Designing an antibody Fv against a DNA ligase BRCT domain

A tryptophan on a β-strand marks this site on the BRCT domain of Limosilactobacillus reuteri DNA ligase. Around it lie aliphatic side chains, charged loops and a glutamine-rich helix. All structures and binding effects described here are predicted by computation, and none has been measured in a laboratory.

Target sequence: NPDSEWNGRRVVLTGKLTEMTRGEAKSWLENHGAKVTESVSKKTDIVIAGADAGSKLTKAQNLGIDVWNEQQFSQAMKEEQ

Starting Fv: VH: EVKLVESEGGLVQPGSSMKFSCTASGFTLTNYDMAWVRQVPGKGLEWVANIYSYTGKKDYLDSLKSRFIISRDNAKNILYLQMSSLKSEDTATYYCARLFGPFIFRYWGQGTTLTVSS VL: DIVMTQSQKFMSTSVGDRVSVTCKASQNVDDRFAWYQQKPGQSPKALIYSISNRASGVPDRFTGSGSGTDFTLTINNVQSEDLAYFCQQYYEQTFTFGGGTKLEIK

Predicted complex (target, then binder):
Amino acid sequence: NPDSEWNGRRVVLTGKLTEMTRGEAKSWLENHGAKVTESVSKKTDIVIAGADAGSKLTKAQNLGIDVWNEQQFSQAMKEEQ
Amino acid sequence: EVKLVESEGGLVQPGSSMKFSCTASGFTLTNYDMAWVRQVPGKGLEWVANIYSYTGKKDYLDSLKSRFIISRDNAKNILYLQMSSLKSEDTATYYCARLFGPFIFRYWGQGTTLTVSS
Amino acid sequence: DIVMTQSQKFMSTSVGDRVSVTCKASQNVDDRFAWYQQKPGQSPKALIYSISNRASGVPDRFTGSGSGTDFTLTINNVQSEDLAYFCQQYYEQTFTFGGGTKLEIK
């Protein structure tokens, strides 16, 4: 969706989500134009961190990447609808 | 509807203190990274401070960090900017803003004007 | 500090024209680059992020291009409300804005 706020955003998912699976989150993001990747880098826009997030969260914090919890993601999804 | 409304501005003397509030509606303030940005006559836009949702960390423009404090009241859904030891160069229109993604100022309030003049 | 330079403070144009607003960063900012629009009496509005991605609700007559240090906002079909444009970098947790370019519309 080229008019989405997510279009072109590079997103990493980490940890366990409670309101959806990571696969569902990935599909939603990709349907809204985001680029979901497995690795955190300086080019990552947002890391969405669920429970028990591991080294990807630590790397995001060390690189100064914006980190969102599941509640922030759920709210942003609602705003897109 | 996302809405941000800054408190009334004013005219103050150098050395004074001032506190702006920003009332957020249409969203829960603590779920978003928030910022203050000011528009300085003749110099344009200047970032002032951020408060990050996930960590609660506060970042400031280096030249302001000894005099300016960003804070929030989660129960009232209000963002604050406390300014002390005001100088004439602090004269500006101050905007609160909600960020989206890495540091894009996506939603802005209407702005409130501070004038620091003797 | 990363300095963002918009070398033209004012640009004369007419309704219907195509205009290019430029911005130069003092160092490479990758794609951590945005454009903002400000109409008279209004607060700034995010227009373009990540060099070329239009923010939600922004018409396709606005396009962003460039890379690294040199960035361009192209405005097709200039309208009477198109007034001021500011660039912004957000590289490595720093934020600076250009001085702005104001369109003087005939």

Binder residues are labelled VH or VL, and unlabelled residues belong to the target. Numbering is sequential along each chain. Each round starts from the baseline, the best design so far, and its mutations are carried forward only where stated.

1. VL Arg32→Asn, in CDR-L1, would impair recognition of the target. True? Result: True, predicted recognition is impaired. The arginine forms a salt bridge with Asp45 and rests against Lys43, whereas asparagine holds no lasting contact. The pose shifts, and VH Phe100 and VL Tyr49 both leave Arg9. The arginine's contacts seem to outweigh its closeness to the like-charged Arg10.

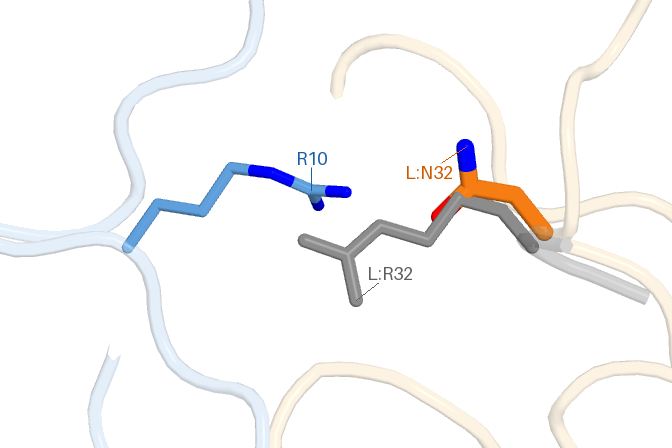
VL Arg32→Asn near Arg10, with the old binder laid onto the new pose, the old side chain gray, the new one orange and the target's residues blue. Only one of the repeated predictions is pictured each time, with dashes for its possible hydrogen bonds; the text goes by what most predictions agree on, which may be fewer bonds.

2. What do VH Asn31→Gln in CDR-H1 and VH Pro102→Asn in CDR-H3 do to affinity? Result: Nothing meaningful; predicted affinity holds steady. VH Gln31 keeps the backbone hydrogen bond to Gln72. Where the proline only grazes Asp45, VH Asn102 meets Asp66 and hydrogen-bonds to the Gly64 backbone. The new bond may merely repay the cost of displacing water.

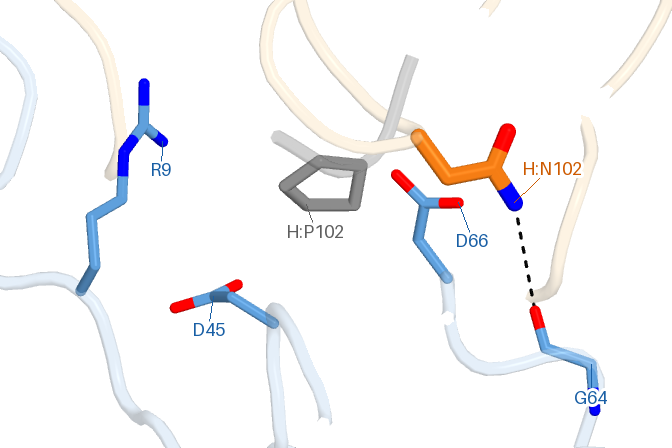
VH Pro102→Asn with Arg9, Asp45, Gly64 and Asp66.

3. Would the VH Asn31→Phe variant bind less well than the baseline? Result: No, it is predicted to bind better. A backbone hydrogen bond to Gln72 gives way to packing against Gln71 and Gln75. Glutamines offer methylene groups and flat amides, so this polar helix plausibly makes a good seat for a ring. The mutation joins the baseline.

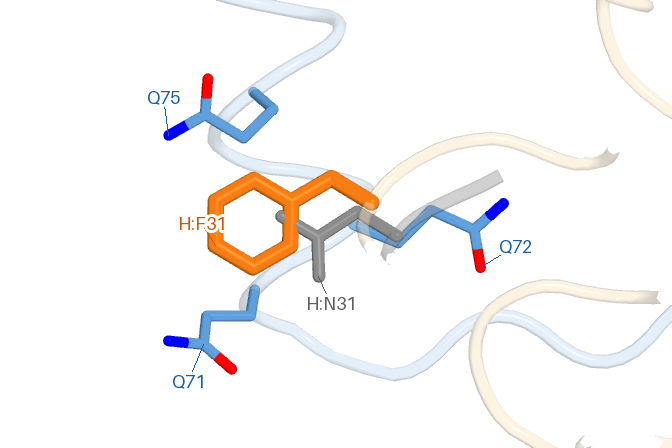
VH Asn31→Phe with Gln71, Gln72 and Gln75.

4. Does the VH Tyr54→Leu variant, altered in CDR-H2, gain or lose affinity? Result: It loses a great deal of predicted affinity. Tyrosine lies across Val67, Trp68 and Asn69, while leucine reaches the outer two and misses the tryptophan. Hydrophobicity alone appears unable to replace the ring's breadth and reach.

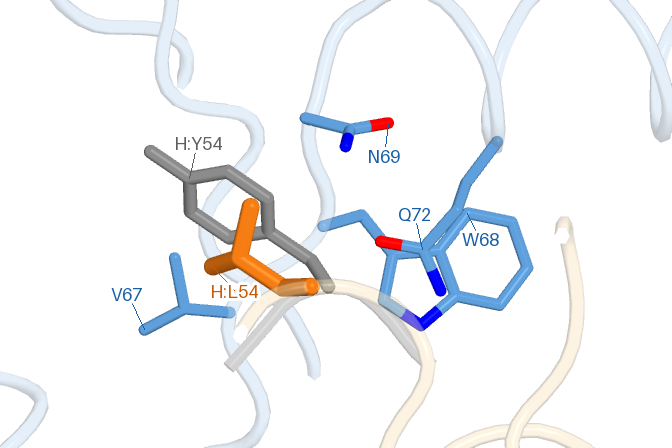
VH Tyr54→Leu with Val67, Trp68, Asn69 and Gln72.

5. How does VH Pro102→His rate as a change to binding? Result: Neutral, by prediction. Histidine keeps the proline's packing against Asp66 and adds hydrogen bonds to that residue and the Gly64 backbone, which VL Gln93 now also bonds to. As in round 2, extra polar contacts here bring no clear advantage.

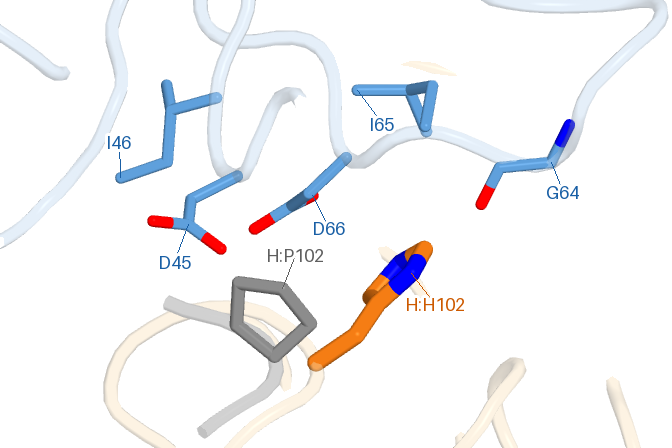
VH Pro102→His with Asp45, Gly64, Ile65 and Asp66.

6. VH Gly101→Glu with VH Phe103→Asp, both in CDR-H3, would impair recognition. True? Result: True, modelled recognition is severely impaired. In the baseline, the glycine skims Ile46, Asp66 and Trp68, and the phenylalanine lies against Arg9, Asp45 and Ile46. The variant cannot be placed reliably. Adding two carboxylates near two target aspartates probably causes repulsion, though neither mutation can be blamed alone.

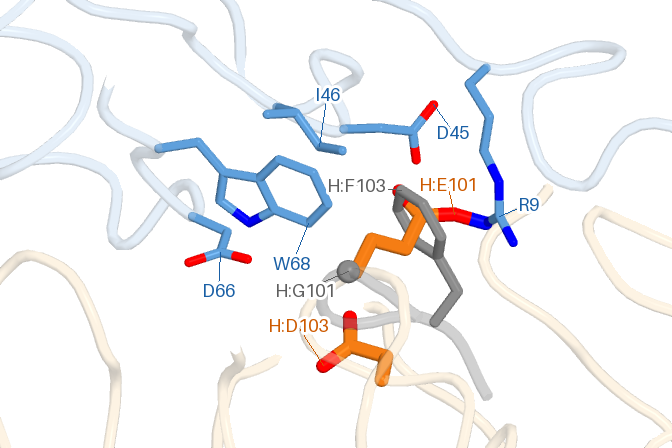
VH Gly101→Glu and VH Phe103→Asp with Arg9, Asp45, Ile46, Asp66 and Trp68.

7. What does VH Phe103→Asn do to affinity? Result: Computed affinity stays about the same. A hydrogen bond to Arg9 replaces the ring's packing against Arg9, Asp45 and Ile46. Elsewhere, VH Tyr54 reaches Leu57 and VH Tyr32 loses its packing with Glu79. This position apparently does not require a ring.

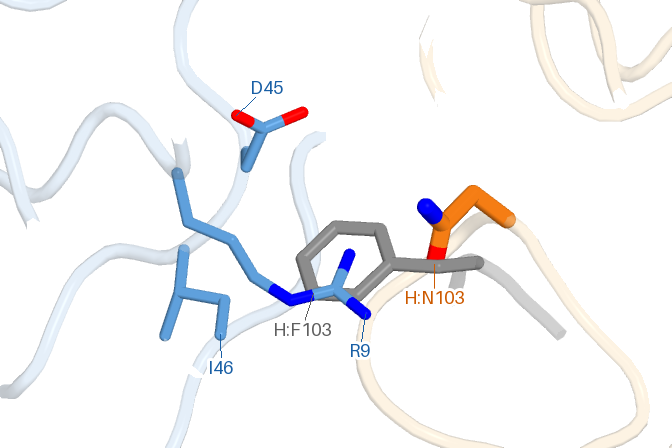
VH Phe103→Asn with Arg9, Asp45 and Ile46.

8. Would a variant with VH Asp33→Asn in CDR-H1 and VH Arg106→Ala in CDR-H3 bind less well? Result: No, it is predicted to bind far better. VH Asp33 bonds to Gln72 but sits near the negative Asp66, whereas neutral asparagine hydrogen-bonds to Asp66. Alanine gives up the arginine's salt bridge with Glu5. The pose shifts, with VH Tyr107 bonding to Glu5 and VH Tyr54 meeting Leu57. Relief of repulsion is a plausible cause, but the mutations are not tested separately. Both join the baseline.

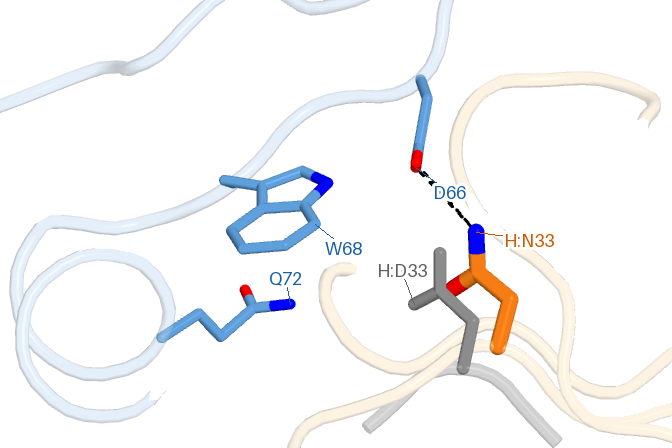
VH Asp33→Asn with Asp66, Trp68 and Gln72.

9. Does the VH Pro102→Ala variant gain or lose affinity? Result: It loses predicted affinity. Proline touches both Asp45 and Asp66, and alanine only Asp66. Since asparagine and histidine are tolerated on earlier baselines, alanine's small size is a likelier explanation than a strict need for proline's rigidity.

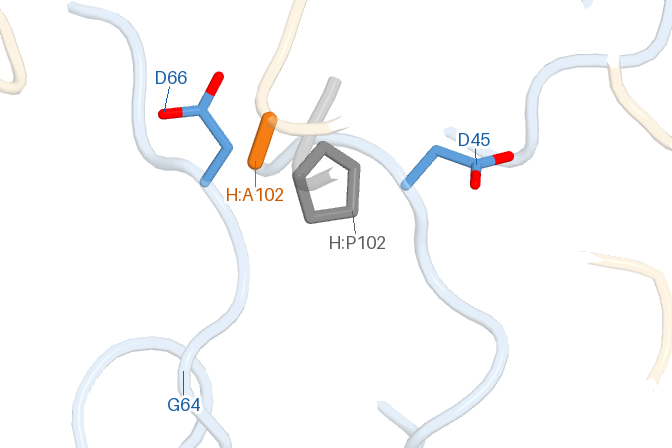
VH Pro102→Ala with Asp45, Gly64 and Asp66.

10. How does VH Phe31→Leu with VH Arg98→Gln, at the base of CDR-H3, rate? Result: Very harmful to predicted binding. Leucine still lies along the helix glutamines, but VH Gln98 replaces neither of the arginine's salt bridges, to Glu5 and Glu79. VL Asp30 also loses its bridge to Lys42. Lost charge pairing may matter, though its effect cannot be separated from that of the lost ring.

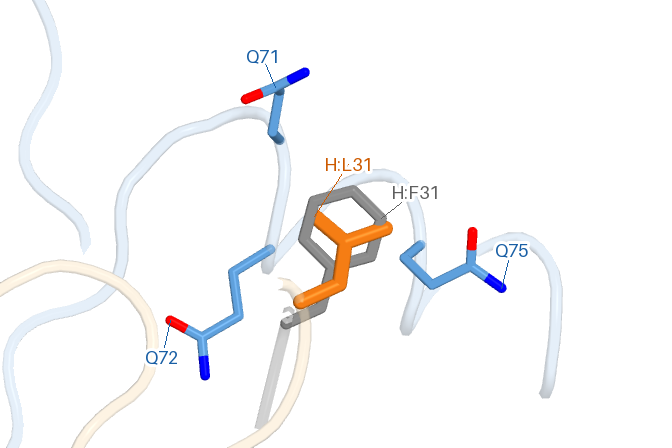
VH Phe31→Leu with Gln71, Gln72 and Gln75.

11. VL Arg32→Ala would impair recognition. True? Result: True, and the predicted damage is large. In this baseline the arginine pairs with Asp45, leans on Lys43 and hydrogen-bonds to the backbones of Lys42 and Thr44. A methyl group cannot reproduce that network, and no dependable pose emerges, suggesting that the arginine anchors VL to this loop.

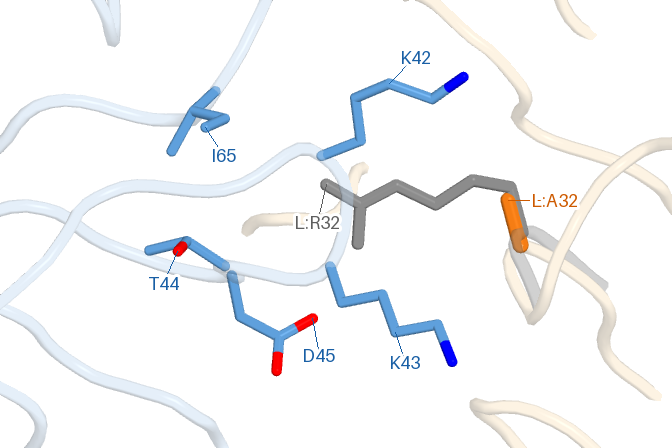
VL Arg32→Ala with Lys42, Lys43, Thr44 and Asp45, the variant laid onto the earlier design's pose.

12. What does VH Lys58→Ile, in CDR-H2, do to affinity? Result: It lowers computed affinity sharply. Neither side chain makes a stable contact with the target. Elsewhere, VH Tyr32 moves its packing from Glu79 to Gln75, and VL Asp30 loses its bridge to Lys42. The contacts do not readily explain so large a drop.

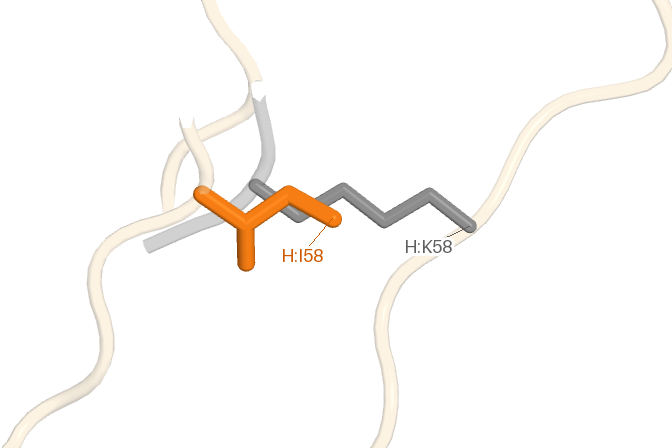
VH Lys58→Ile, with no target residue near enough to draw.

13. Would the VH Phe31→Asp variant bind less well than the baseline? Result: Yes, it is expected to bind far less well. The ring's packing against Gln72 and Gln75 disappears, and a negative charge arrives near Glu79. The pose shifts, breaking the hydrogen bonds from VH Ser53 to Gln72 and VH Tyr107 to Glu5. Repulsion probably compounds the lost packing.

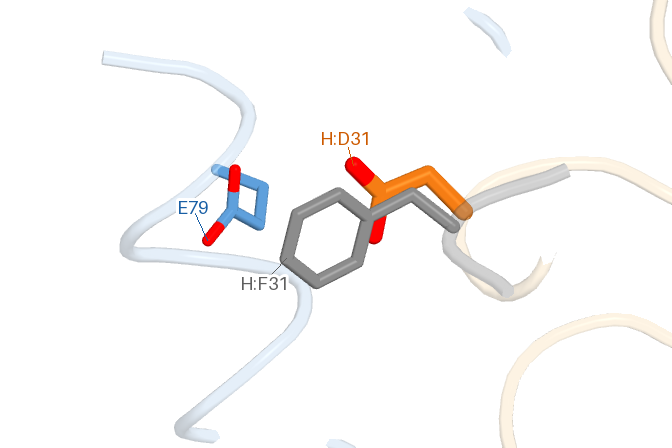
VH Phe31→Asp near Glu79, with the old binder laid onto the new pose.

14. Does combining VH Tyr54→Asn with VH Pro102→Ala gain or lose affinity? Result: Predicted affinity falls steeply. The tyrosine spans Leu57, Val67, Trp68 and Asn69, while asparagine only brushes Asn69 and Gln72. Alanine gains a backbone hydrogen bond to Asp66 but leaves Asp45, and VH Phe100 comes off Trp68. The alanine alone costs less in round 9, so removing the tyrosine likely adds to the harm.

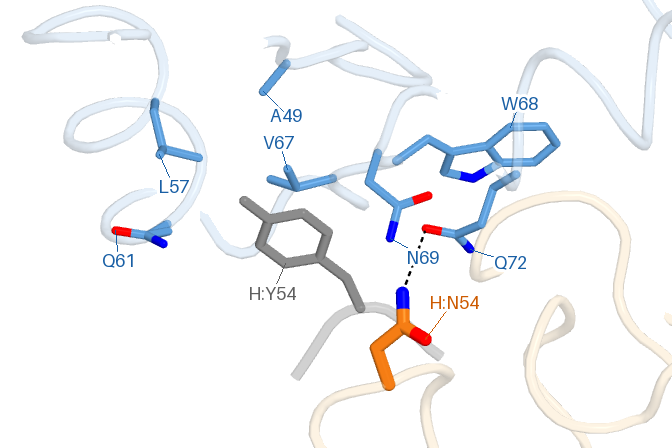
VH Tyr54→Asn with Leu57, Val67, Trp68, Asn69 and Gln72.

15. How does VH Ile104→Tyr, in CDR-H3, rate? Result: Strongly harmful to modelled binding. Isoleucine hardly reaches Arg9, whereas tyrosine packs against Glu5 and hydrogen-bonds to it. However, the pose shifts, and despite other new contacts, VH Phe31, VH Tyr54 and VH Phe100 lose their packing with Gln72, Leu57 and Arg9 respectively. The added bulk may push the binder out of a better fit.

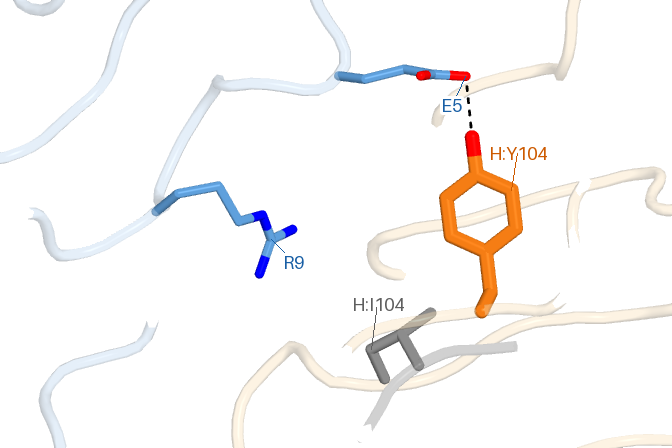
VH Ile104→Tyr with Glu5 and Arg9.

16. VL Arg32→Asp would impair recognition. True? Result: True, predicted recognition suffers greatly. The arginine's hold on the loop from Lys42 to Asp45 is removed, and the variant has no trustworthy pose. Aspartate's short side chain cannot donate the same hydrogen bonds and would presumably repel Asp45.

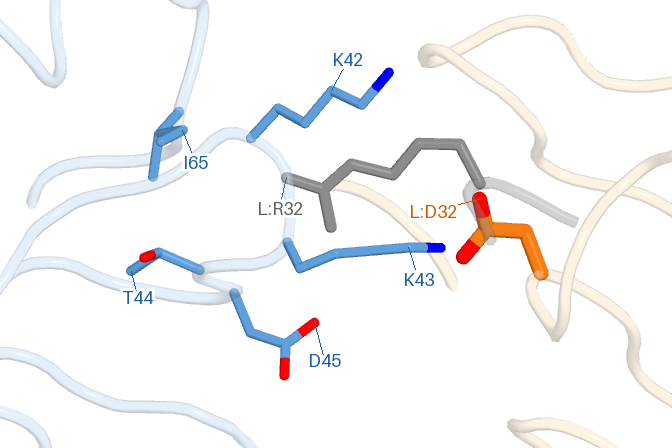
VL Arg32→Asp with Lys42, Lys43, Thr44 and Asp45.

17. What do VH Tyr54→Gly and VL Arg32→Gln together do to affinity? Result: They greatly lower predicted affinity. Glycine leaves no side chain to cover the patch around Trp68, and glutamine has no charge to pair with Asp45. The binder's placement becomes uncertain. Earlier rounds suggest that both losses matter, but their shares here are unknown.

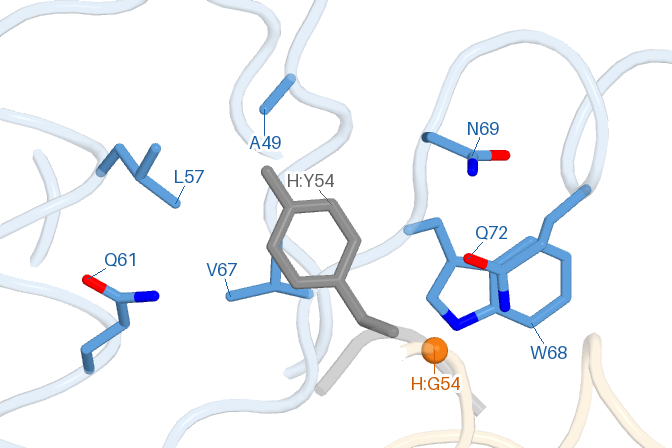
VH Tyr54→Gly with Leu57, Val67, Trp68 and Asn69, the variant laid onto the earlier design's pose.

18. Would the VH Gly101→Pro variant bind less well than the baseline? Result: No, it is predicted to bind better. Glycine makes only glancing contact with Asp45, Ile46 and Asp66. Proline settles against Ile46 and Trp68, and its backbone hydrogen-bonds to Arg9. VH Tyr32 also gains contact with Trp68, and VH Phe103 with Ile65. The small nonpolar ring probably fills spare room and may steady the loop. The mutation joins the baseline.

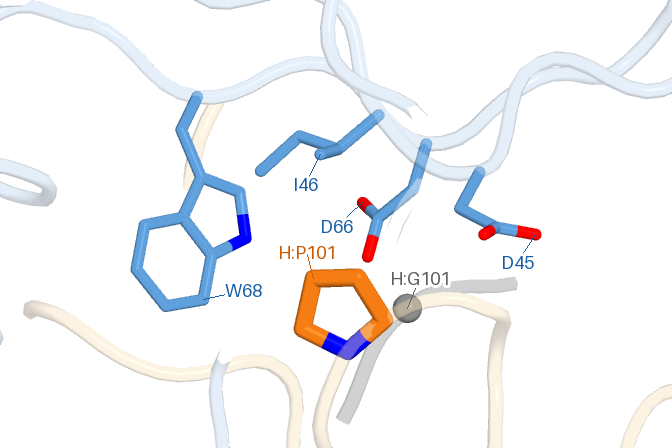
VH Gly101→Pro with Asp45, Ile46, Asp66 and Trp68.

The best design comes from round 18 and carries VH Asn31→Phe, VH Asp33→Asn, VH Gly101→Pro and VH Arg106→Ala. It is predicted to bind far better than the starting Fv, with a confidently modelled interface.

Final Fv: VH: EVKLVESEGGLVQPGSSMKFSCTASGFTLTFYNMAWVRQVPGKGLEWVANIYSYTGKKDYLDSLKSRFIISRDNAKNILYLQMSSLKSEDTATYYCARLFPPFIFAYWGQGTTLTVSS VL: DIVMTQSQKFMSTSVGDRVSVTCKASQNVDDRFAWYQQKPGQSPKALIYSISNRASGVPDRFTGSGSGTDFTLTINNVQSEDLAYFCQQYYEQTFTFGGGTKLEIK

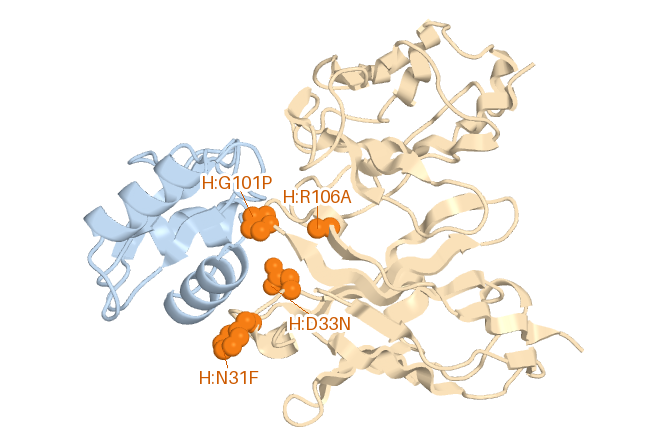
The whole final complex, with the target pale blue, the binder pale orange and the side chains that differ from the start as orange spheres.

What does this target want from a binder? The predictions favor rings on and around Trp68: tyrosine at VH 54, proline at VH 101 and, on the neighboring helix, phenylalanine at VH 31. VH Tyr32 and VH Phe100 also cover the tryptophan, though neither is varied. At VL 32 they favor arginine, whose long, positive side chain reaches Asp45 and the adjoining backbone. Paired mutations give less direct support to neutral asparagine at VH 33 facing Asp66, alongside alanine at VH 106, and to keeping VH Arg98 opposite Glu79.

VH 102 and VH 103 tolerate some polar replacements, without predicted gain. The predictions disfavor acidic side chains near Asp45, Asp66 or Glu79, smaller residues at VH 54 or VL 32, alanine at VH 102, a bulky tyrosine at VH 104 and, for unclear reasons, isoleucine at VH 58.